# A nanobody interface on methylated-DNA--protein-cysteine methyltransferase

Target, the methylated-DNA--protein-cysteine methyltransferase of Undibacterium luofuense: MQKFFSEFSTPVGVLTLVATERALGGVFFERHAHFQGMAKMQRADDLPVFGMLREQLTEYFAGKRSSFSVPLDLSAGTVFQQQVWRLLAEIPYGKTLSYAGLAEKLANPKAVRAVGAANGRNPFSILLPCHRVIASDGRLTGYAGGLENKAFLLKFEASNQQLFAE

Starting nanobody (VHH): QVQLVEYGGGSVQAGGYLRLSCVASGSTSSIIYMGWYRQAPGKERELVASIVGASFIYYADSVKGRFTISRDNAKNTVYLQMNSLKPEDTAVYYCAAISLSDSPRKYWGQGTQVTVSS

In silico complex, binder last:
Amino acid sequence: MQKFFSEFSTPVGVLTLVATERALGGVFFERHAHFQGMAKMQRADDLPVFGMLREQLTEYFAGKRSSFSVPLDLSAGTVFQQQVWRLLAEIPYGKTLSYAGLAEKLANPKAVRAVGAANGRNPFSILLPCHRVIASDGRLTGYAGGLENKAFLLKFEASNQQLFAE
Amino acid sequence: QVQLVEYGGGSVQAGGYLRLSCVASGSTSSIIYMGWYRQAPGKERELVASIVGASFIYYADSVKGRFTISRDNAKNTVYLQMNSLKPEDTAVYYCAAISLSDSPRKYWGQGTQVTVSS
Repeated sequence: MQKFFSEFSTPVGVLTLVATERALGGVFFERHAHFQGMAKMQRADDLPVFGMLREQLTEYFAGKRSSFSVPLDLSAGTVFQQQVWRLLAEIPYGKTLSYAGLAEKLANPKAVRAVGAANGRNPFSILLPCHRVIASDGRLTGYAGGLENKAFLLKFEASNQQLFAE
Repeated sequence: QVQLVEYGGGSVQAGGYLRLSCVASGSTSSIIYMGWYRQAPGKERELVASIVGASFIYYADSVKGRFTISRDNAKNTVYLQMNSLKPEDTAVYYCAAISLSDSPRKYWGQGTQVTVSS
């Protein structure tokens, strides 16, 4: 299936948007661990799924949107990765969960390192909120887009959380 | 801590214009978001326009093409140029800012009244 890409300038840098015609395949930071680039992709700035995503990201950074409705294709992940990624979507806006807490939600508390690895491989930055997973002591221990971006997203969400809790 | 003060409210006839300003003072170095909200009597407060950093801008559909947000970082000031005003733009307008310091929080101004008469 043909993959398409575009770019979108945001407060956390230029994001690379990846999709097929029907569903998003990823959202990647400018410097993003585990992203292998766009070599086999065609630029398609006018693809409707990218327009939908740009609108929702604009609302997110306006403090107006707390969750996303752009269709996602999770099929690039292993079964385990997809299970972890679906659980990320359940972490509420402005809240956090520890790596151990995420492993417990999987009913596999011994799998904390594997959960952390799957969290770090999440291809849907911001939309599936891997930035909301932190160490039990509150430290930011890793993020595919860099700790500066993780801190920005967490602090931005915390500042706006009151508006969505109403 | 950050204090926000709005200026430029007042009464104007429909089709007129106003320019609001919001001056931030205090610990302003960590402010990355500034925005304008409005609240009409009996309605919920709604976001009108926002700016993140230098140029990442949002407008509500009801004001696109009529209102312009801009920011002067040297003066810690955000502006809202409101053109082609309509009676439905009548509201108290509030400035908001987000500080990303060690204790991130959203700050609000006291509001300024804008009244647009037919």

The site spanned the target's strand and loop at F8 to P11, the helical residues T58 to A62 with the nearby loop residue K64, and a helical stretch from F152 to L163. The binder's CDR2 lay against the first two regions and CDR3 against the third, while CDR1 bridged the helices. Residues are numbered sequentially along each chain, without an antibody numbering scheme.

All structures and binding outcomes here were computational predictions, and none was measured. Each round made one replacement in the best design so far.

## CDR3 beside target S159 and N160

Round 1 changed R to S at position 105 in CDR3, where the arginine had a backbone hydrogen bond with target S159. The variant came out far behind the starting design in the prediction. The serine only grazed S159, and the bond was gone. Although that bond involved the backbone, the arginine side chain may have helped hold the loop in position to form it.

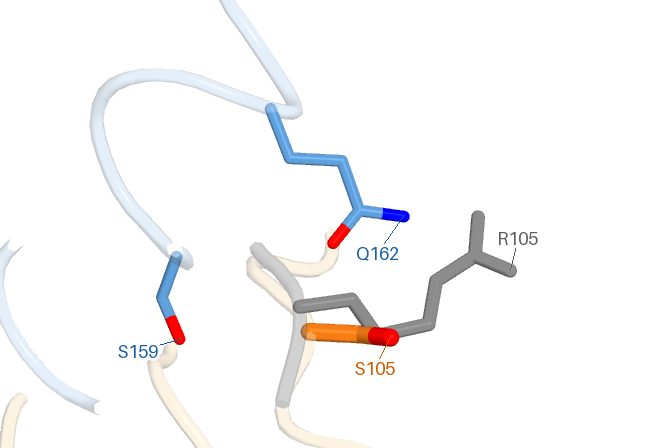
R to S at binder position 105 near target S159 and Q162, with the old side chain gray, the new one orange and target residues blue. In every panel, a dashed line is a polar contact in that particular model; the text goes by what most predictions agree on, which may be fewer bonds.

The neighboring binder residue, K106, formed a hydrogen bond with target N160, and round 2 changed K to V at position 106. The prediction put this variant far behind the starting design. It could not be placed on the target with confidence. Valine is short and has no side-chain donor, so losing the reach to N160 was a plausible cause.

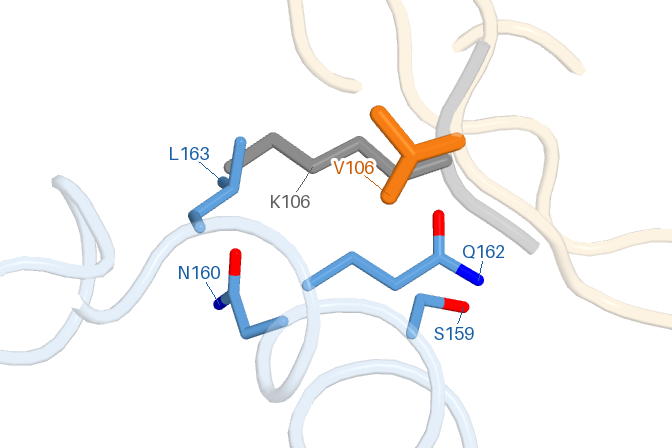
K to V at binder position 106, with target S159, N160, Q162 and L163.

Round 3 changed K to R at position 106, again replacing the lysine bonded to target N160. This came out ahead in the prediction and became the best design so far. Arginine kept the hydrogen bond and also rested against target L163. Its longer side chain and flat guanidinium group probably covered more of the helix while preserving the positive charge.

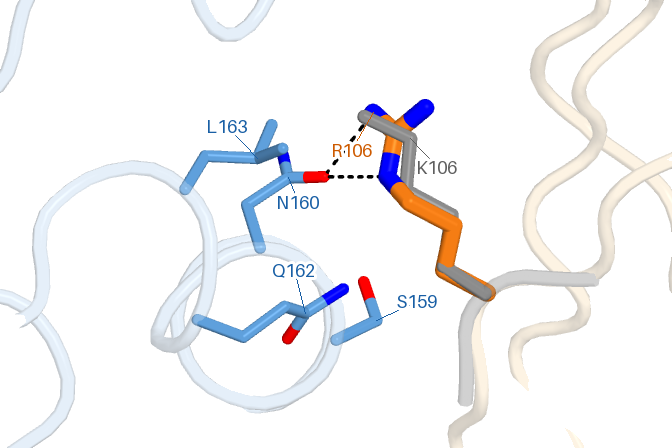
K to R at binder position 106, with target S159, N160, Q162 and L163.

## CDR2 beside target A62 and K64

In round 4 the replacement was Y to N at position 58 in CDR2. The tyrosine lay against target T58, A62 and K64 and formed a hydrogen bond with K64. The variant fell far behind the best design so far in the prediction, and no reliable binding arrangement emerged. Asparagine can form hydrogen bonds, but it probably could not replace the broad surface of the ring.

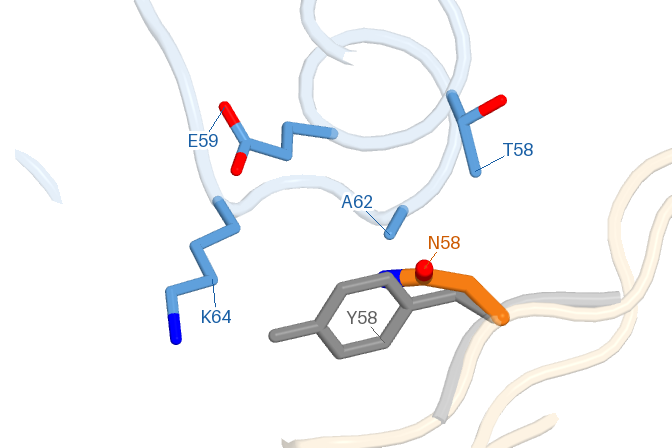
Y to N at binder position 58, overlaid on the earlier design's pose, with target T58, E59, A62 and K64.

## CDR3 along the target helix from F152 to L163

Round 5 changed I to V at position 98, a CDR3 residue in contact with target F156 and S159. The variant came out ahead in the prediction, so V98 was carried forward with R106. Valine only brushed target F156, S159 and N160, while binder L100 gained contact with F156 and binder I32 lost its contact with target F152. The smaller side chain may have let the loop settle differently against the helix.

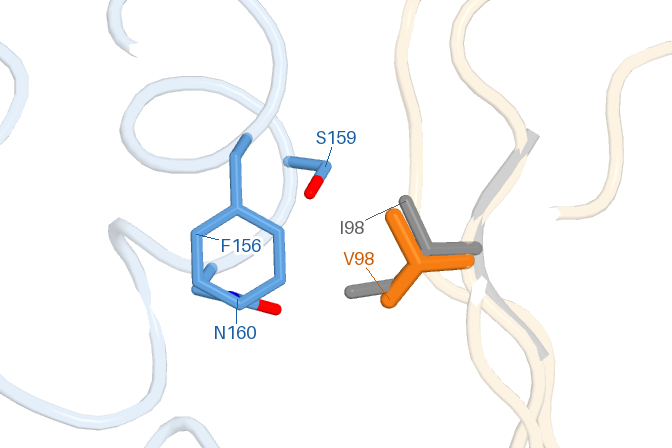
I to V at binder position 98, with target F156, S159 and N160.

With V98 in place, round 6 changed R to K at position 106, removing the arginine that bonded to target N160 and touched L163. In the prediction, the variant landed far behind. Lysine kept the hydrogen bond but missed L163, and added contacts of binder Y33 with target F156 and binder V98 with target S159 did not compensate. As in round 3, reaching L163 appeared to matter.

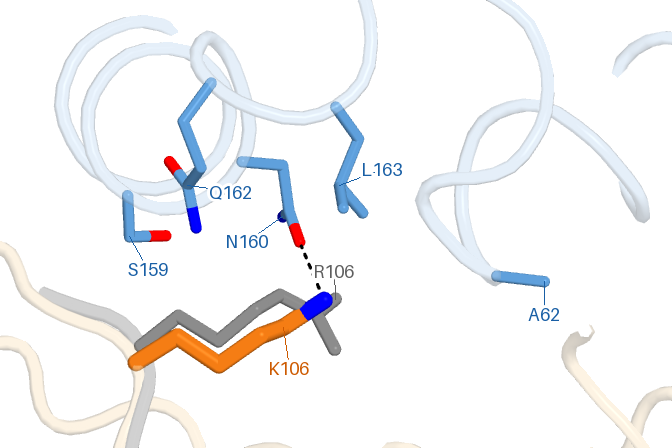
R to K at binder position 106, with target A62, S159, N160, Q162 and L163.

Round 7 changed L to Y at position 100 in CDR3, where leucine sat against target F152, K155 and F156. The result was far behind the best design so far in the prediction. Its placement on the target was uncertain. A rigid ring with a polar tip may have been too large for the space beside the two phenylalanines.

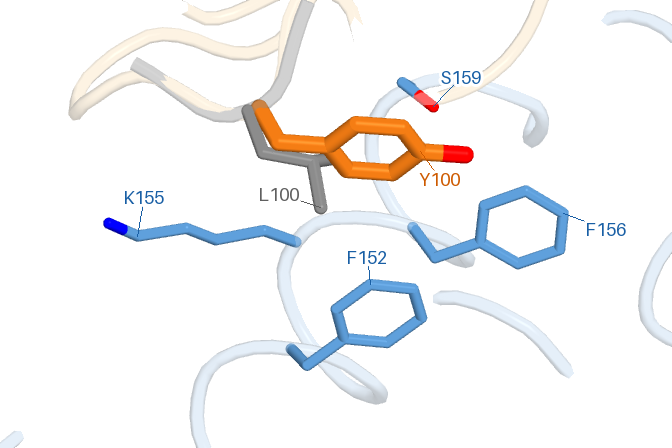
L to Y at binder position 100, overlaid on the earlier design's pose, with target F152, K155, F156 and S159.

## CDR2 around target P11

Binder F56 in CDR2 nestled among target F8, S9, T10, P11, T58 and F61. Round 8 changed F to W at position 56, and the variant came out far behind in the prediction. Tryptophan lost F8 and S9 while keeping the rest, and binder L100 lost target F156. The larger ring probably fitted poorly beside the strand and shifted the binder enough to disturb CDR3.

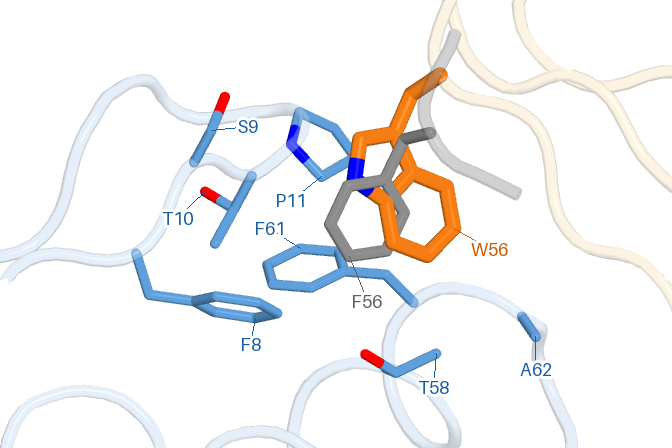
F to W at binder position 56, with target F8, S9, T10, P11, T58, F61 and A62.

Round 9 changed F to V at position 56, replacing the same ring between the target's strand and helix. The prediction left this variant far behind, with no dependable pose. Valine is hydrophobic but was probably too short to span the patch. Together with the tryptophan result, this suggested that the position needed a close match in size and shape.

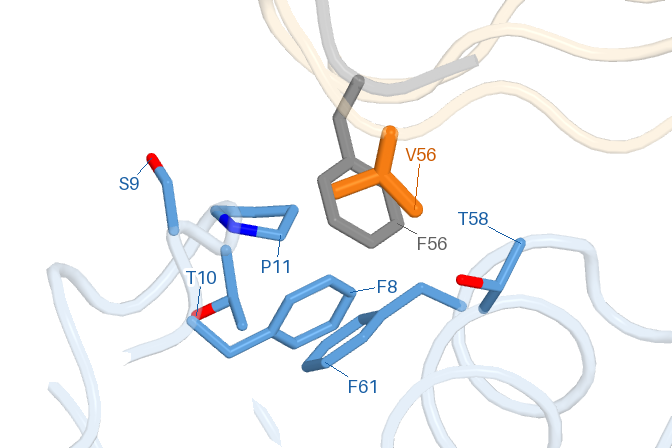
F to V at binder position 56, with target F8, S9, T10, P11, T58 and F61.

The replacement in round 10 was V to Y at position 52, a CDR2 residue that touched target P11. It finished far behind in the prediction. Tyrosine kept P11 and reached target F152, and binder I32 moved from target F156 to F152. Binder F56, however, lost target F8 and T58. The added bulk seemed to gain its new contact at the expense of the fit around it.

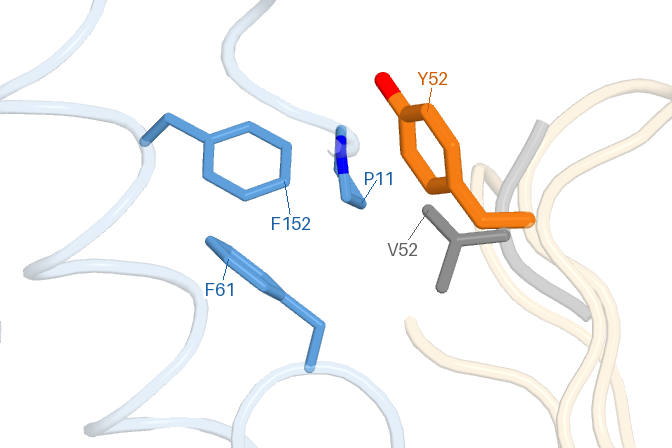
V to Y at binder position 52, with target P11, F61 and F152.

## The binder loops across the target helices

Round 11 changed Y to R at position 33 in CDR1. The tyrosine lay against target A62 and formed a hydrogen bond with its backbone. This variant came out far behind in the prediction and could not be positioned reliably. Arginine can donate hydrogen bonds, but its flexible, charged chain was probably a poor substitute for a ring holding a hydroxyl in place.

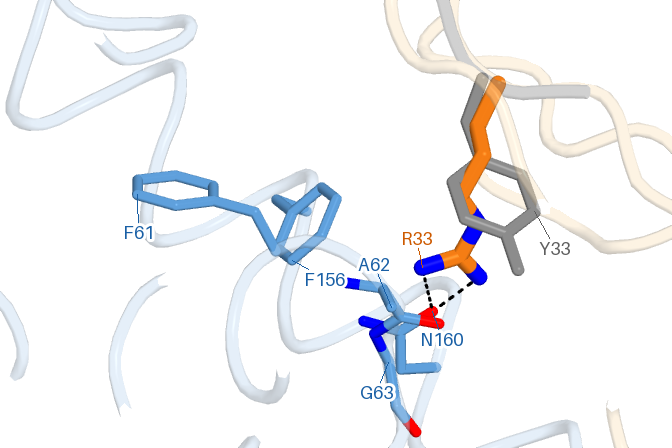
Y to R at binder position 33, with target F61, A62, G63, F156 and N160.

In CDR3, binder P104 rested on target K155, and round 12 changed P to V at position 104. The prediction placed the variant far behind the best design so far. Its pose was too uncertain for contacts to be read. Valine is similar in size and also nonpolar, so the loss may have come from releasing proline's constraint on the loop backbone.

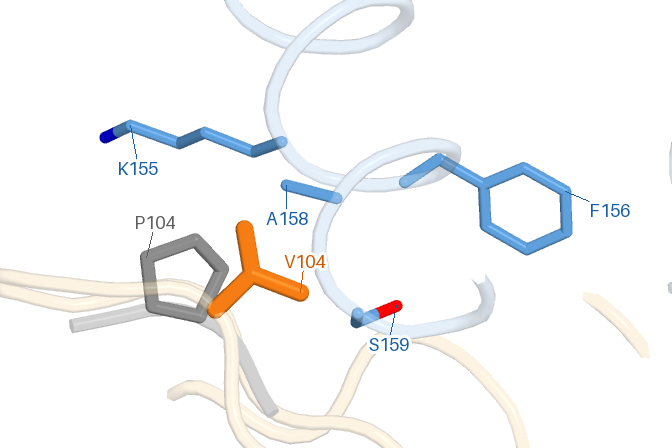
P to V at binder position 104, overlaid on the earlier design's pose, with target K155, F156, A158 and S159.

Round 13 changed L to D at position 100, replacing the leucine against target F152, K155 and F156. The variant trailed far behind in the prediction. Aspartate still touched K155 and gained a backbone hydrogen bond with it, but lost both phenylalanines. Binder I32, Y33 and V98 picked up contacts with target F152, F156 and S159, respectively. Nonpolar contact with the rings was apparently worth more than a negative charge near the lysine.

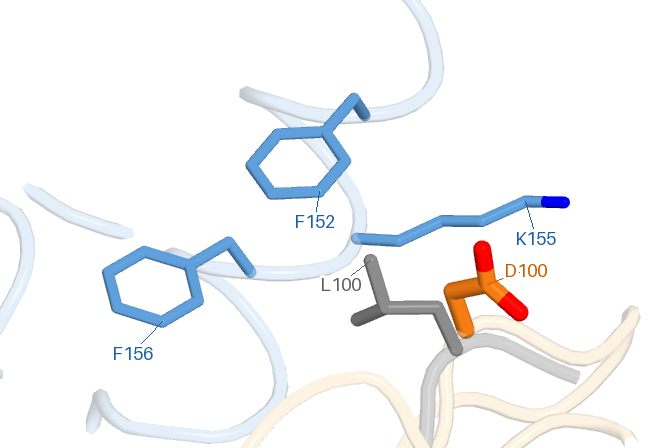
L to D at binder position 100, with target F152, K155 and F156.

Round 14 changed Y to F at position 33, where tyrosine both touched target A62 and bonded to its backbone. This came out behind in the prediction, though by less than arginine had. Phenylalanine kept the A62 contact without the hydrogen bond, and binder I32 gained contact with target F152. Since only the hydroxyl was removed, the bond probably contributed, while the retained ring may have limited the loss.

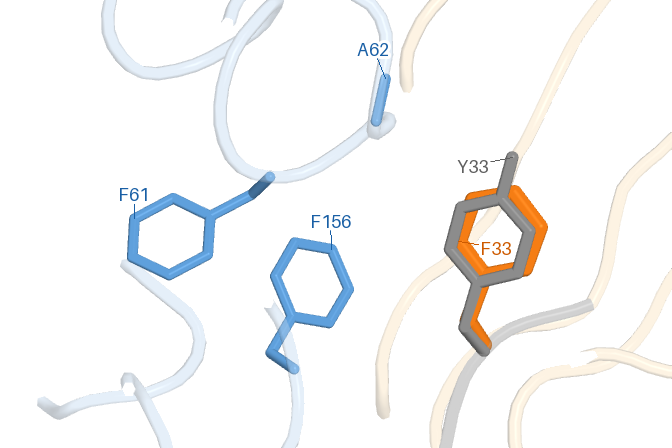
Y to F at binder position 33, with target F61, A62 and F156.

In round 15 the replacement was Y to T at position 58, whose ring in CDR2 covered target T58, A62 and K64. The variant ended far behind in the prediction and had no trustworthy placement. Like asparagine, threonine offered a polar group on a much smaller side chain, which again pointed to a need for the ring's reach and surface.

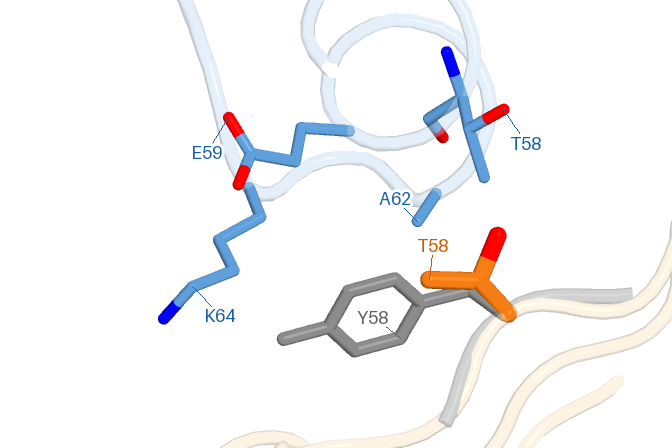
Y to T at binder position 58, overlaid on the earlier design's pose, with target T58, E59, A62 and K64.

Round 16 changed P to R at position 104, the CDR3 proline against target K155. In the prediction it came out far behind, and its arrangement on the target was unresolved. Repulsion from K155 may have contributed, but uncharged valine had also fared badly, so loss of the proline's backbone constraint was the simpler shared explanation.

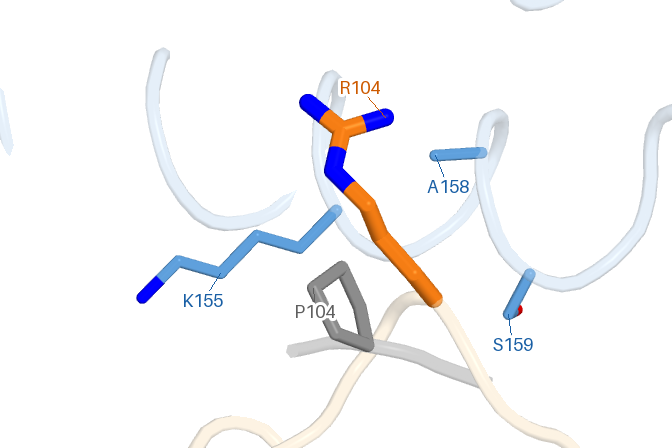
P to R at binder position 104, with target K155, A158 and S159.

## The whole interface

The best design overall carried K to R at position 106 and I to V at position 98. It came out far ahead of the starting design in the prediction, and its interface was modelled with confidence.

Final nanobody: QVQLVEYGGGSVQAGGYLRLSCVASGSTSSIIYMGWYRQAPGKERELVASIVGASFIYYADSVKGRFTISRDNAKNTVYLQMNSLKPEDTAVYYCAAVSLSDSPRRYWGQGTQVTVSS

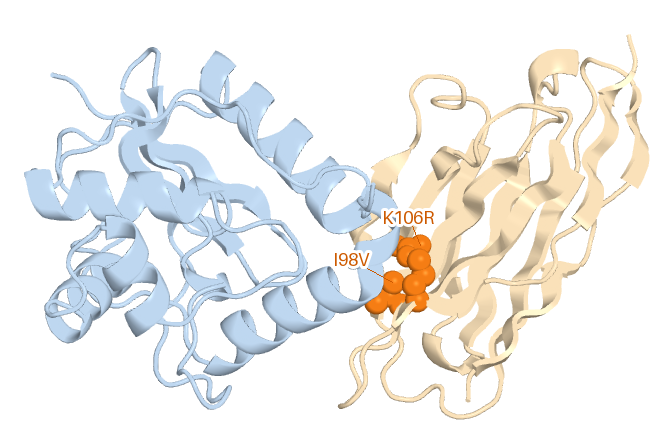
The final complex, with the target pale blue, the binder pale orange and the changed side chains, V98 and R106, as orange spheres.

Around the target's strand and the helix ending at A62, the predictions favored aromatic side chains of particular sizes. Binder position 56 did best with phenylalanine, which spanned target F8 to P11, T58 and F61. Tyrosine suited binder position 58, lying across target T58, A62 and K64, and binder position 33, where it bonded to the A62 backbone. A compact valine at binder position 52 suited target P11. Binder I32 and framework L47 touched target F156 and A62, respectively, but were never varied.

Along the other helix, the predictions favored leucine at binder position 100 against target F152, K155 and F156, proline at 104, and valine over isoleucine at 98. Arginine was preferred at binder position 106, where it reached both target N160 and L163. Arginine was also preferred to serine at 105, although that was tested only in the starting design and R105 was not among the final contacts.

The predictions argued against larger rings at binder positions 52, 56 and 100, small side chains at 56, 58 and 106, a charge at 33 or 100, and loss of the hydroxyl at 33 or the proline at 104. They favored modest changes that extended an existing fit over new contacts that cost the packing already there.